# Reading a nanobody interface on RdgC, one replacement at a time

The target is the bacterial recombination-associated protein RdgC, a DNA-binding protein linked to the control of RecA. The chain shown may be one domain of it.

Target sequence: MTKLLKGTITRTIFKPDKNPKNISDIRESLERFAFKKIDPMDIRDESTGWVDAIMSFDSKNYSSLMHDRFMIFALRTDKFSFSASQIRPHLEEAEHVFKIENNLDYIAAQQRKEIKEQVIKKLKMNSIPKVTITEVAWDMESNLVHLFSQSSQVVVRFTDIFEKTFEVNLETIELYDSMKQIKGTGRIEPVFGKIWSVQ

The site combines strands and loops. The strands supply greasy residues, Phe70, Ile72 and Ile133, with the acidic Glu135 among them. The loops around them include Ala53 to Ser56, His67, Asp68 and Phe148.

The binder is a nanobody that meets this site mostly through CDR2, with help from CDR3 and two framework residues, Trp37 and Phe47. Numbering is sequential along each chain, not an antibody scheme.

Starting nanobody: DVQLQESGGGLVQAGGSLRLSCAASGSDIGSAGVGWWRQAPGKEREFVARIFLVGIIILADSVKGRFTISIDSAENTLALQMNRLKPEDTAVYYCFARRGQEYWGQGTQVTVSS

Backbone model:
């Protein structure tokens, strides 16, 4: 039995410029752009990709993908972020050790940069990234895509990877409270929190 | 931040019923993806039931037809009604919410005796 969620749920709605593909092609496309964990030795500090909406560690099977008229999956982003106060003690120690080991009075700018990079890699090896997981629901009847976030960072990451994954262009759809009839033109009258089919 | 508190666990005979409840504070539970997971001794945590943000409900195959998941908006609680309980349902049950980040309750023990 389906249970209704109460209230307004924060989301951004998009319309792709192409009709949806079959479930097999969608699953294959998601796998091509699947989430991959960050290698701590990599210079990148974040990774974004697709995961199963229930099993957030699963980027291959998508056992919970199709439900009624919806394709449901998730966007996962793992990100490392270190403040100056987190870096400074380790950087000061590493620079001190480098001077002693090399019998130096100062460190050249290039060497300082390299030392900092190694400190950051070491911090990554001993840290857990911040994990953000955003649900996506693609209504296959209306061809509207619901991203359950309004965060500008999430929206930018989502649109970039979704357009690449499915080879489409997305248009953001505004949601309105009920509005008066528009004279002389046919338009969609979207109901807040509900979806219309465009005729 | 969302804080979750489970209740309603206990000891029950096989074939019996229990109703688990999860109270949310710090957020409206109806505005998050919510669900239940469980972990039996020596096993990995496994999925039980979920309500997606579009309102669709998914249950694990092992509990379909026996368990029902619901939200009580007035009490801001997530519920799991468990009927026809089996010894295999013995586990710690965790309330789960997702709103960008994932939040977990501390768990409540359910023990089903034969």
């Amino acid at each position: 039995m389906t249970k209704l969620l109460k209230g307004t749920i924060t989301r951004t709605i998009f319309k792709p410029d192409k009709n949806p593909k079959n479930i097999s092609d969608i699953r294959e496309s998601l796998e091509r752009f699947a989430f991959k964990k960050i290698d701590p030795m990599d210079i990148r500090d974040e990774s974004t990709g697709w995961v199963d909406a229930i099993m957030s560690f699963d980027s291959k099977n998508y056992s919970s993908l199709m439900h009624d008229r919806f394709m449901i999956f998730a966007l996962r982003t793992d990100k490392f972020s270190f403040s100056a106060s987190q870096i400074r003690p380790h950087l000061e120690e590493a620079e001190h050790v480098f001077k002693i080991e090399n019998n130096l009075d100062y460190i050249a700018a290039q060497q300082r940069k390299e030392i900092k990079e190694q400190v950051i890699k070491k911090l990554k090896m001993n840290s857990i990234p911040k994990v953000t997981i955003t649900e996506v629901a693609w209504d296959m009847e209306s061809n509207l895509v619901h991203l359950f976030s309004q965060s500008s960072q999430v929206v930018v990451r989502f649109t970039d990877i979704f357009e690449k994954t499915f080879e489409v262009n997305l248009e953001t759809i505004e949601l309105y409270d009920s509005m008066k009839q528009i004279k002389g033109t046919g338009r969609i009258e979207p109901v807040f929190g509900k979806i219309w089919s465009v005729q | 931040d969302v804080q979750l508190q489970e209740s309603g666990g206990g000891l029950v005979q096989a074939g019996g019923s229990l109703r688990l409840s999860c109270a949310a504070s710090g957020s409206d539970i109806g505005s998050a993806g919510v669900g239940w997971w469980r972990q039996a001794p020596g096993k990995e945590r496994e999925f039980v039931a979920r309500i997606f943000l579009v309102g669709i409900i998914i249950l694990a195959d092992s509990v379909k037809g026996r368990f029902t998941i619901s939200i009580d908006s007035a009490e801001n609680t997530l519920a799991l009604q468990m009927n026809r309980l089996k010894p295999e349902d013995t586990a710690v049950y965790y309330c789960f919410a997702r709103r960008g980040q994932e939040y977990w309750g501390q768990g409540t023990q359910v023990t089903v005796s034969s």

Structures and outcomes here are all computed, not measured: plausible model predictions that no experiment has confirmed.

## 1. I51R with R98T

In the starting nanobody, Ile51 sits in CDR2 and Arg98 in CDR3. What happens when one position gains a positive charge and the other loses one?

Result: Predicted affinity is higher, and this pair becomes the best design so far. The binder's Ile51 packs against the target's Leu5, while Arg51 only lightly touches Trp196. Arg98 bonds to the backbone of Ala53 and packs on Ile133; Thr98 keeps just a light touch on Ile133. The pose shifts, and the binder's Val54 gains a backbone hydrogen bond to Glu135 as Arg50 loses its salt bridge there. The contacts do not show which replacement matters.

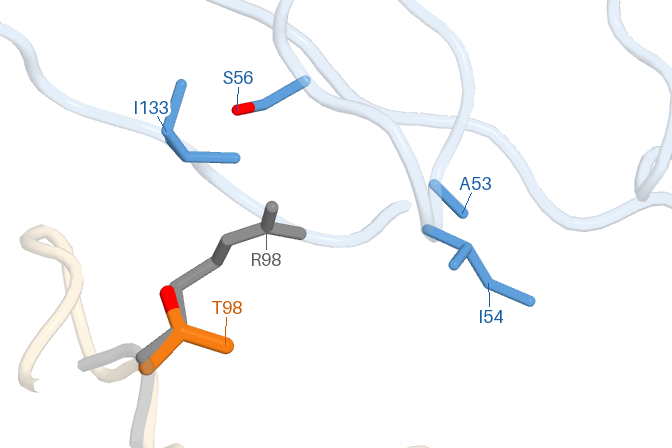
Close-up of R98T near the target's Ala53, Ile54, Ser56 and Ile133, with the old side chain gray, the new one orange and the target blue. Throughout, dashed lines are the polar contacts of just the one model drawn; the description keeps to bonds found in a majority of the models.

## 2. G55F with G100A

Two glycines are replaced together, Gly55 in CDR2 and Gly100 in CDR3. Can these positions carry side chains?

Result: The calculation strongly disfavors the pair, so the best design so far stays. Gly55 lightly touches the target's Trp196, and Gly100 shares a backbone-to-backbone hydrogen bond with Ile133. The model finds no reliable placement for the variant. Added bulk may be the problem, but the two replacements cannot be separated.

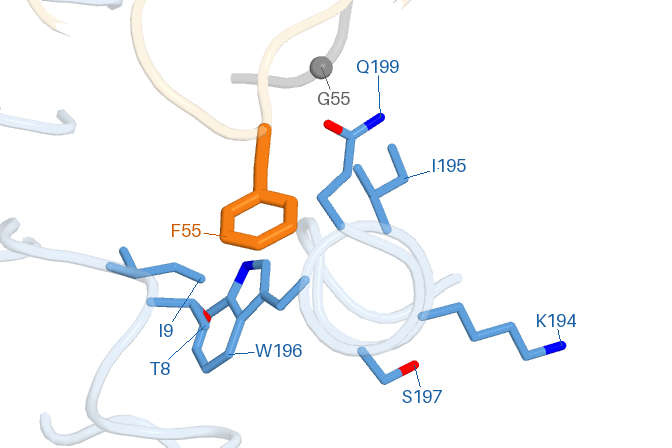
Close-up of G55F with the target's Thr8, Ile9, Lys194 to Ser197 and Gln199.

## 3. R51I

This variant returns CDR2 position 51 to isoleucine while keeping Thr98. Does the arginine matter by itself?

Result: The replacement is expected to hurt, and Arg51 stays. Its light touch on the target's Trp196 disappears, Ile51 finds no steady partner, and the pose shifts. Arginine's length and charge probably suit this edge better, though so slight a contact explains little.

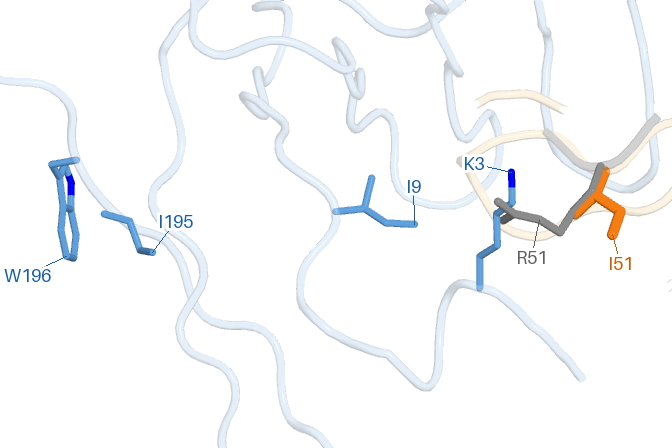
Close-up of R51I near the target's Lys3, Ile9, Ile195 and Trp196.

## 4. S31N with R51S

Ser31 lies in CDR1 and Arg51 in CDR2. What if one becomes a larger polar residue and the other a small one?

Result: Predicted affinity is far lower, leaving the best design so far unchanged. Asn31 does pack on the target's Thr10, where Ser31 only brushes Thr8 and Ile9. But Ser51 has no steady contact, Val54 loses its backbone hydrogen bond to Glu135, and Ile56 no longer packs on Ile72. Those losses may outweigh the new contact; neither replacement can be blamed alone.

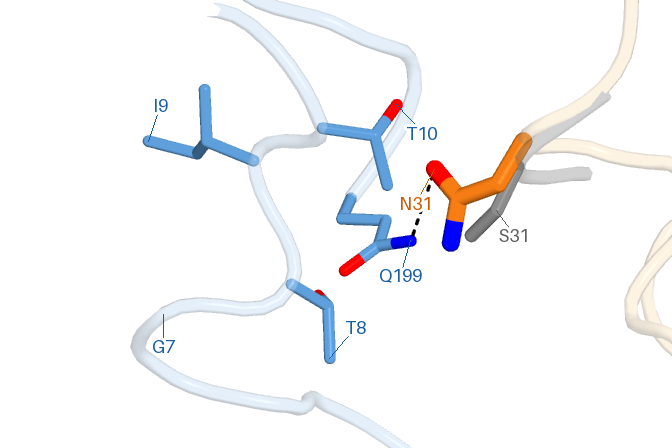
Close-up of S31N near the target's Gly7, Thr8, Ile9, Thr10 and Gln199.

## 5. F52L with G55I

Both positions are in CDR2. Can leucine stand in for Phe52 while isoleucine takes the place of Gly55?

Result: This variant is expected to hurt badly and is not kept. Phe52 packs on the target's Ala53, Ile54, Ile72 and Glu135, whereas Gly55 only grazes Trp196. No trustworthy pose emerges, so the model cannot say which replacement does the damage. Leucine's lack of an aromatic ring is one possible factor.

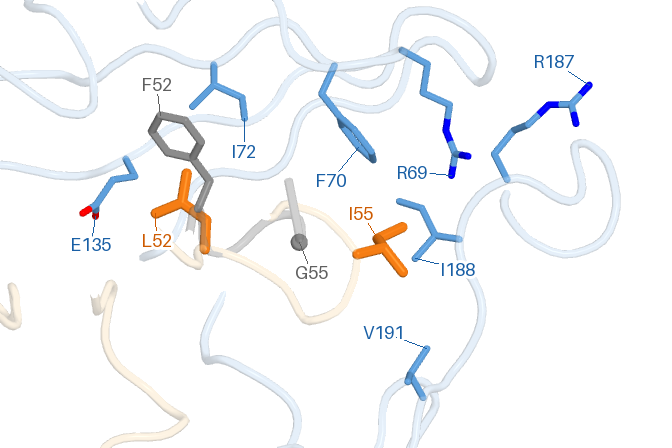
Close-up of F52L and G55I with the target's Arg69, Phe70, Ile72, Glu135, Arg187, Ile188 and Val191.

## 6. S31K with L53V

Here Ser31 in CDR1 gains length and charge, while Leu53 in CDR2 is trimmed. How does the pair fare?

Result: The calculation disfavors it by a wide margin, and the earlier design remains in place. Yet the contacts look good: Lys31 packs on the target's Thr8 and bonds to its backbone, Val53 keeps leucine's contacts with Ile9, Glu135 and Phe148, and Arg50 regains its salt bridge with Glu135. The pose shifts, but nothing listed explains the large drop.

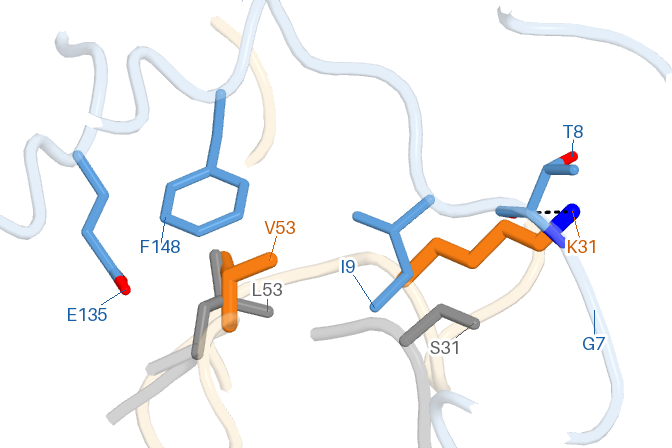
Close-up of L53V and S31K near the target's Gly7, Thr8, Ile9, Glu135 and Phe148.

## 7. V54F

Val54 sits in CDR2. Would a larger, aromatic side chain do better?

Result: Predicted affinity is much lower, so valine stays. It packs on the target's Phe70, Ala137 and Phe148, and its backbone bonds to Glu135. With phenylalanine the model loses confidence in the pose. The likeliest reading is that the extra size does not fit.

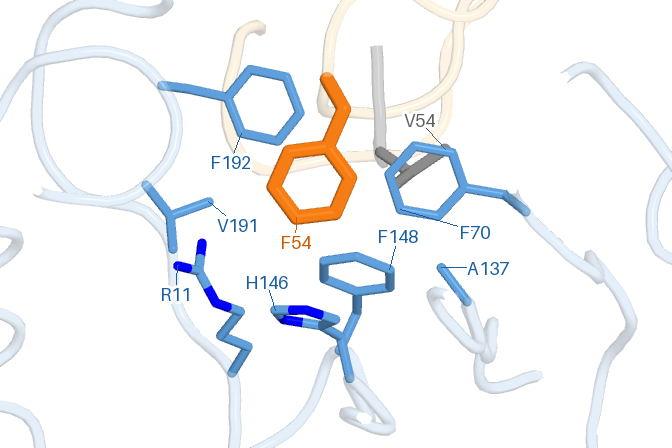
Close-up of V54F near the target's Arg11, Phe70, Ala137, His146, Phe148, Val191 and Phe192.

## 8. R51P with I57Y

Arg51 and Ile57 are both in CDR2. What follows from a proline at one and a tyrosine at the other?

Result: The pair is strongly disfavored by the calculation and is dropped. Both original residues make only light contacts, Arg51 with the target's Trp196 and Ile57 with Ser197. The variant has no dependable pose, and proline's rigidity may contribute. This test cannot judge Tyr57 separately.

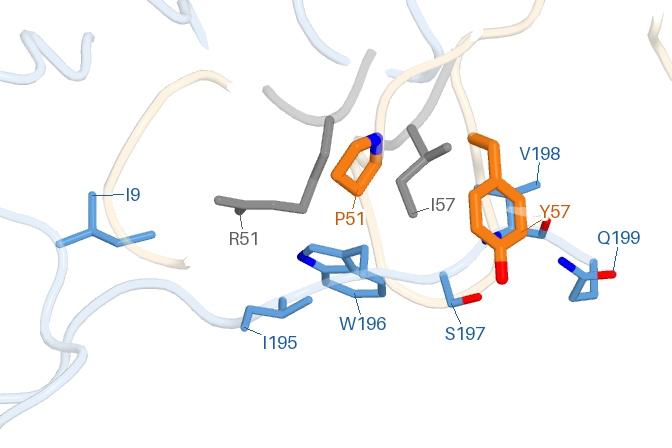
Close-up of I57Y and R51P, laid onto the earlier design's pose, with the target's Ile9 and Ile195 to Gln199.

## 9. G30Y with R51S

Gly30 is in CDR1, and Arg51 is its CDR2 partner in this test. Does a large aromatic residue make up for a shortened one?

Result: It is expected to hurt severely, and the best design so far stands. Gly30 only skims the target's Ile9, as Arg51 does Trp196. No convincing pose is found for the variant, so the contacts leave the cause open.

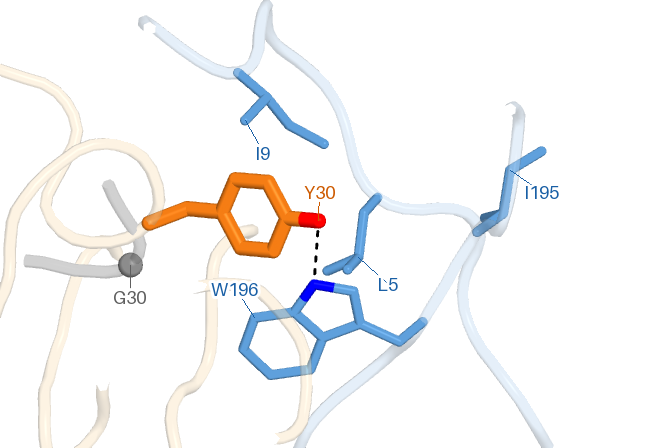
Close-up of G30Y near the target's Leu5, Ile9, Ile195 and Trp196.

## 10. G55S

Gly55 in CDR2 is now tested alone, with one of the smallest possible side chains. Is that a gentle change?

Result: No, predicted affinity falls far below that of the best design so far, and glycine is retained. Its own contact, with the target's Trp196, is slight, and the serine variant has no reliable pose. Glycine's unusual backbone freedom may be what matters here.

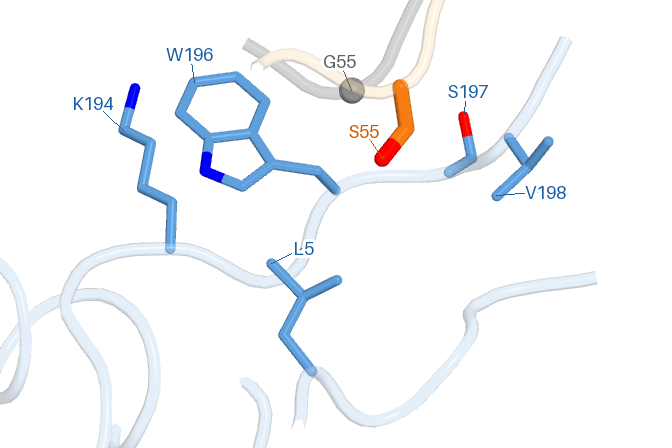
Close-up of G55S near the target's Leu5, Lys194, Trp196, Ser197 and Val198.

## 11. F52R

Phe52 in CDR2 becomes arginine. Could a positive charge work this close to the target's Glu135?

Result: The calculation heavily disfavors it, so Phe52 is kept. Besides Glu135, the phenylalanine packs on the target's Ala53, Ile54 and Ile72. Arginine gives no confident placement, probably because a charged side chain is a poor match for those greasy neighbors.

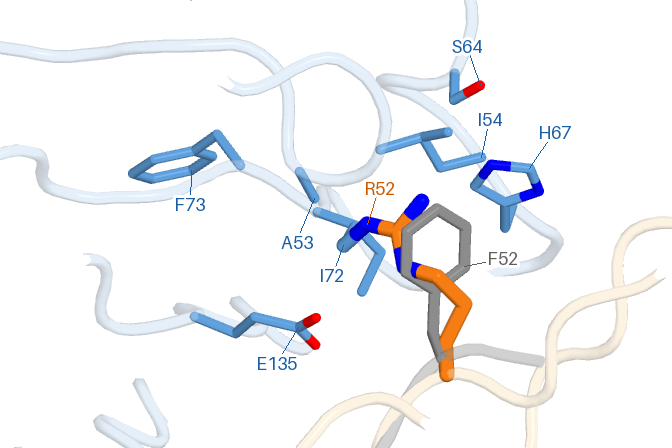
Close-up of F52R near the target's Ala53, Ile54, Ser64, His67, Ile72, Phe73 and Glu135.

## 12. G55D with I56R

Two neighboring CDR2 residues become charged, one negative and one positive. Do new charges improve this edge?

Result: The pair is expected to hurt and is set aside. Asp55 packs on the target's Trp196, and Arg56 forms a salt bridge with Asp68. However, Arg56 also sits near the like-charged Arg69 and gives up Ile56's packing on Ile72, while Val54 loses its backbone bond to Glu135. The new salt bridge probably does not repay these costs.

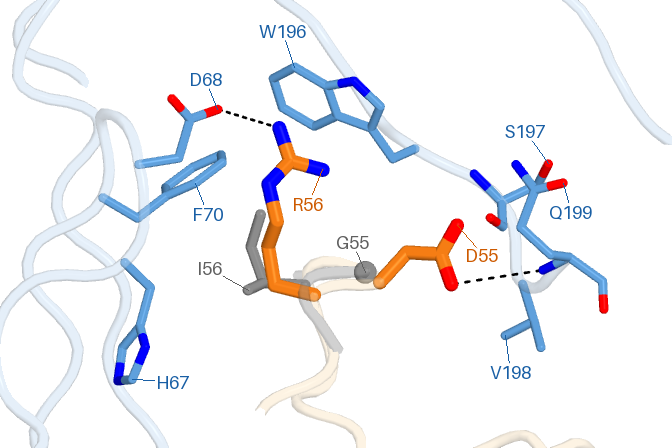
Close-up of I56R and G55D near the target's His67, Asp68, Phe70 and Trp196 to Gln199.

## 13. R51P

Proline returns at CDR2 position 51, this time with Ile57 untouched. What does it do alone?

Result: Predicted affinity is far lower, and Arg51 remains. The model again has no trustworthy pose. Proline alone is therefore enough for a large predicted loss, leaving the effect of Tyr57 in the earlier pair unknown.

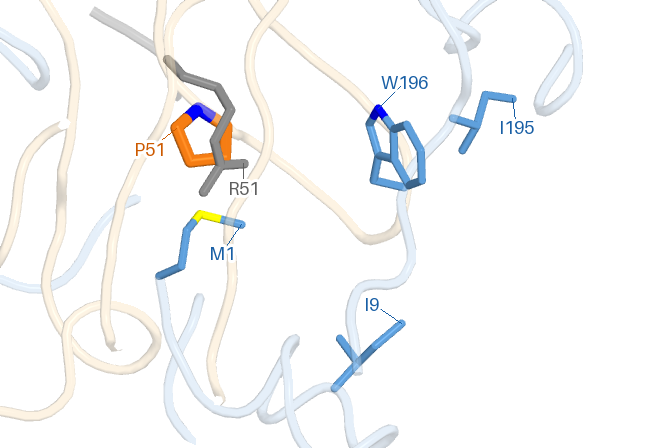
Close-up of R51P near the target's Met1, Ile9, Ile195 and Trp196.

## 14. I56W

Ile56 in CDR2 is replaced by the largest natural side chain. Does more surface mean better packing?

Result: The calculation disfavors tryptophan strongly, and isoleucine stays. Ile56 packs on the target's Phe70 and Ile72; Trp56 keeps Phe70 but trades Ile72 for Asp68. The pose shifts, and even a regained salt bridge between Arg50 and Glu135 does not rescue the prediction. Tryptophan is probably too bulky here.

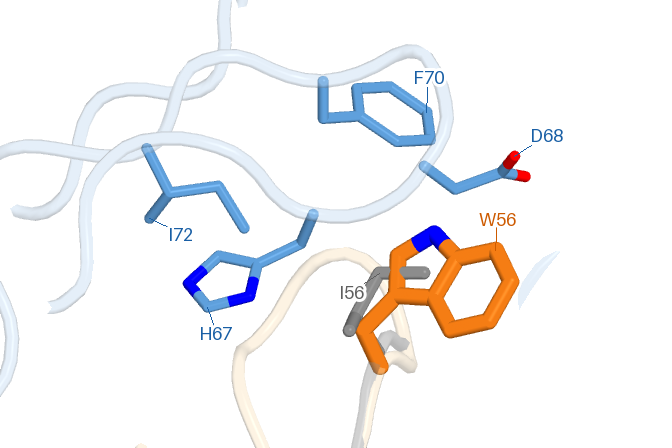
Close-up of I56W near the target's His67, Asp68, Phe70 and Ile72.

## 15. L53I

Leu53 in CDR2 is swapped for an isomer of equal size. Does the branching matter?

Result: Predicted affinity is about the same, so the best design so far is left as it is. Ile53 keeps the packing on the target's Ile9, Glu135 and Phe148 and the backbone bond to Glu135. Arg50 regains its salt bridge, and the binder's Arg99 bonds to the backbones of Thr10 and Phe148, yet these extras bring no predicted gain.

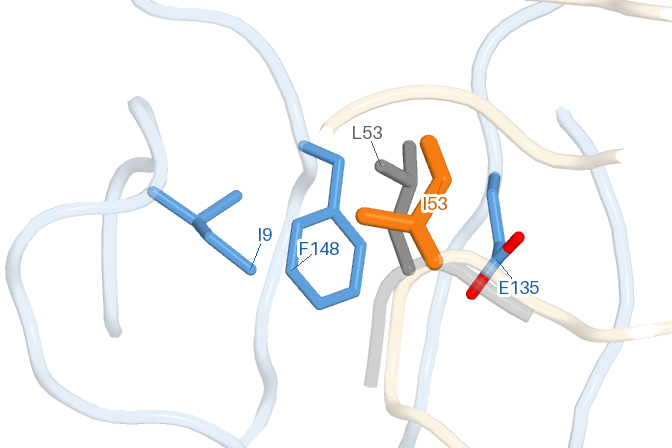
Close-up of L53I near the target's Ile9, Glu135 and Phe148.

## 16. I58Y

Ile58 lies at the end of CDR2. What does a larger aromatic side chain with a polar tip do here?

Result: The replacement is favored by the calculation, and Tyr58 joins the best design so far. Isoleucine packs only on the target's His67, while tyrosine also reaches Ile54 and Ser64. Its greater size plausibly accounts for the wider contact. The salt bridge between Arg50 and Glu135 returns as well.

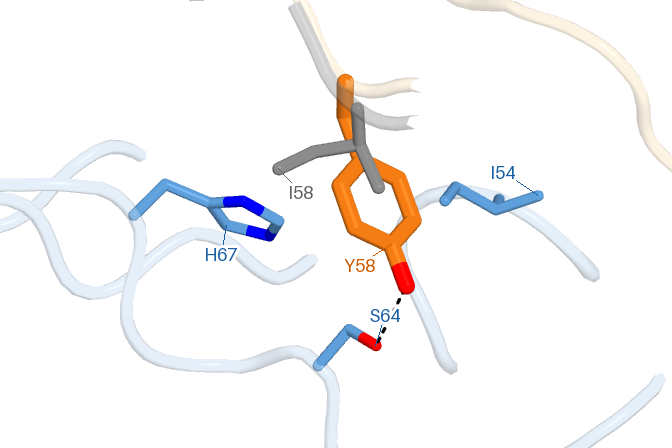
Close-up of I58Y near the target's Ile54, Ser64 and His67.

## 17. T98Q

Thr98 in CDR3 is exchanged for a longer polar residue, with Tyr58 in place. Is the added length useful?

Result: It is expected to help, and Gln98 enters the best design so far. Threonine lightly touches the target's Ile133, whereas glutamine packs against it. Longer reach is the likely reason, although the pose also shifts.

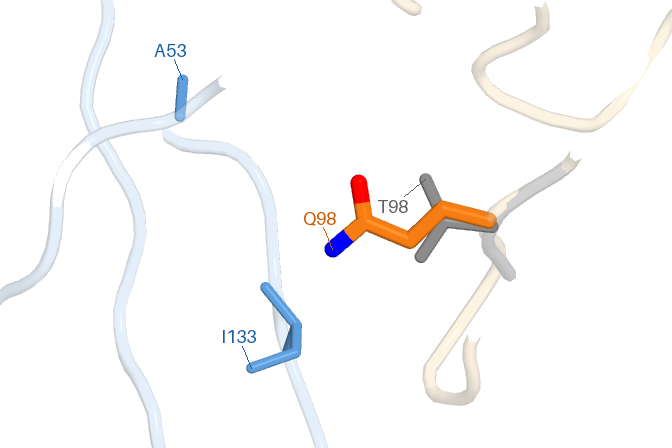
Close-up of T98Q near the target's Ala53 and Ile133.

## The design that results

The overall best differs from the start by I51R, I58Y and R98Q. Its predicted affinity is far higher than the starting design's, and the model is confident in its interface.

Final nanobody: DVQLQESGGGLVQAGGSLRLSCAASGSDIGSAGVGWWRQAPGKEREFVARRFLVGIIYLADSVKGRFTISIDSAENTLALQMNRLKPEDTAVYYCFAQRGQEYWGQGTQVTVSS

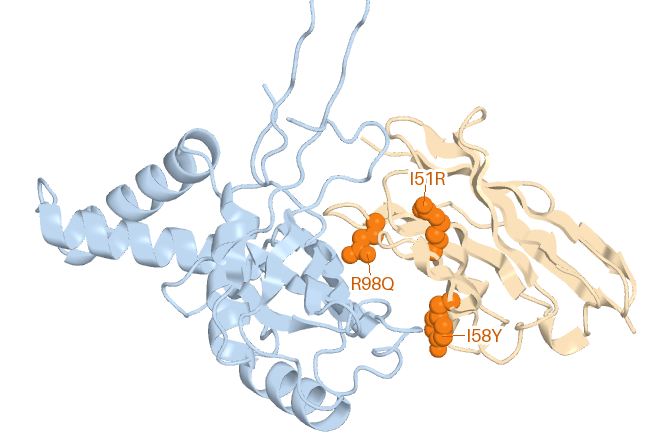
The whole final complex, with the target pale blue, the binder pale orange and the side chains that differ from the start shown as orange spheres.

## What this target wants from a binder

The predictions favor a greasy CDR2 core of fitted size. Phe52 should stay aromatic and uncharged, Val54 small, and Ile56 compact enough to cover the target's Phe70 and Ile72. Position 53 accepts leucine or isoleucine equally; valine remains unresolved because it was tested only with S31K.

At the edges, they favor a long, positive Arg51, a broad Tyr58 over Ile54, Ser64 and His67, and a Gln98 that reaches Ile133. Gly55 is best left alone: serine by itself is predicted to cost a great deal, and every other replacement there, though paired, also does worse. Gly100 is worth keeping for its backbone bond to Ile133, with less certainty, since it was changed only alongside Gly55. Changes at Gly30 and Ser31 come only in losing pairs, so their own effects are unknown.

Avoid proline at 51, bulk at 54 and 56, and charge at 52. Finally, do not judge a variant by one attractive contact: the salt bridge between the binder's Arg50 and the target's Glu135 appears in favored and disfavored variants alike.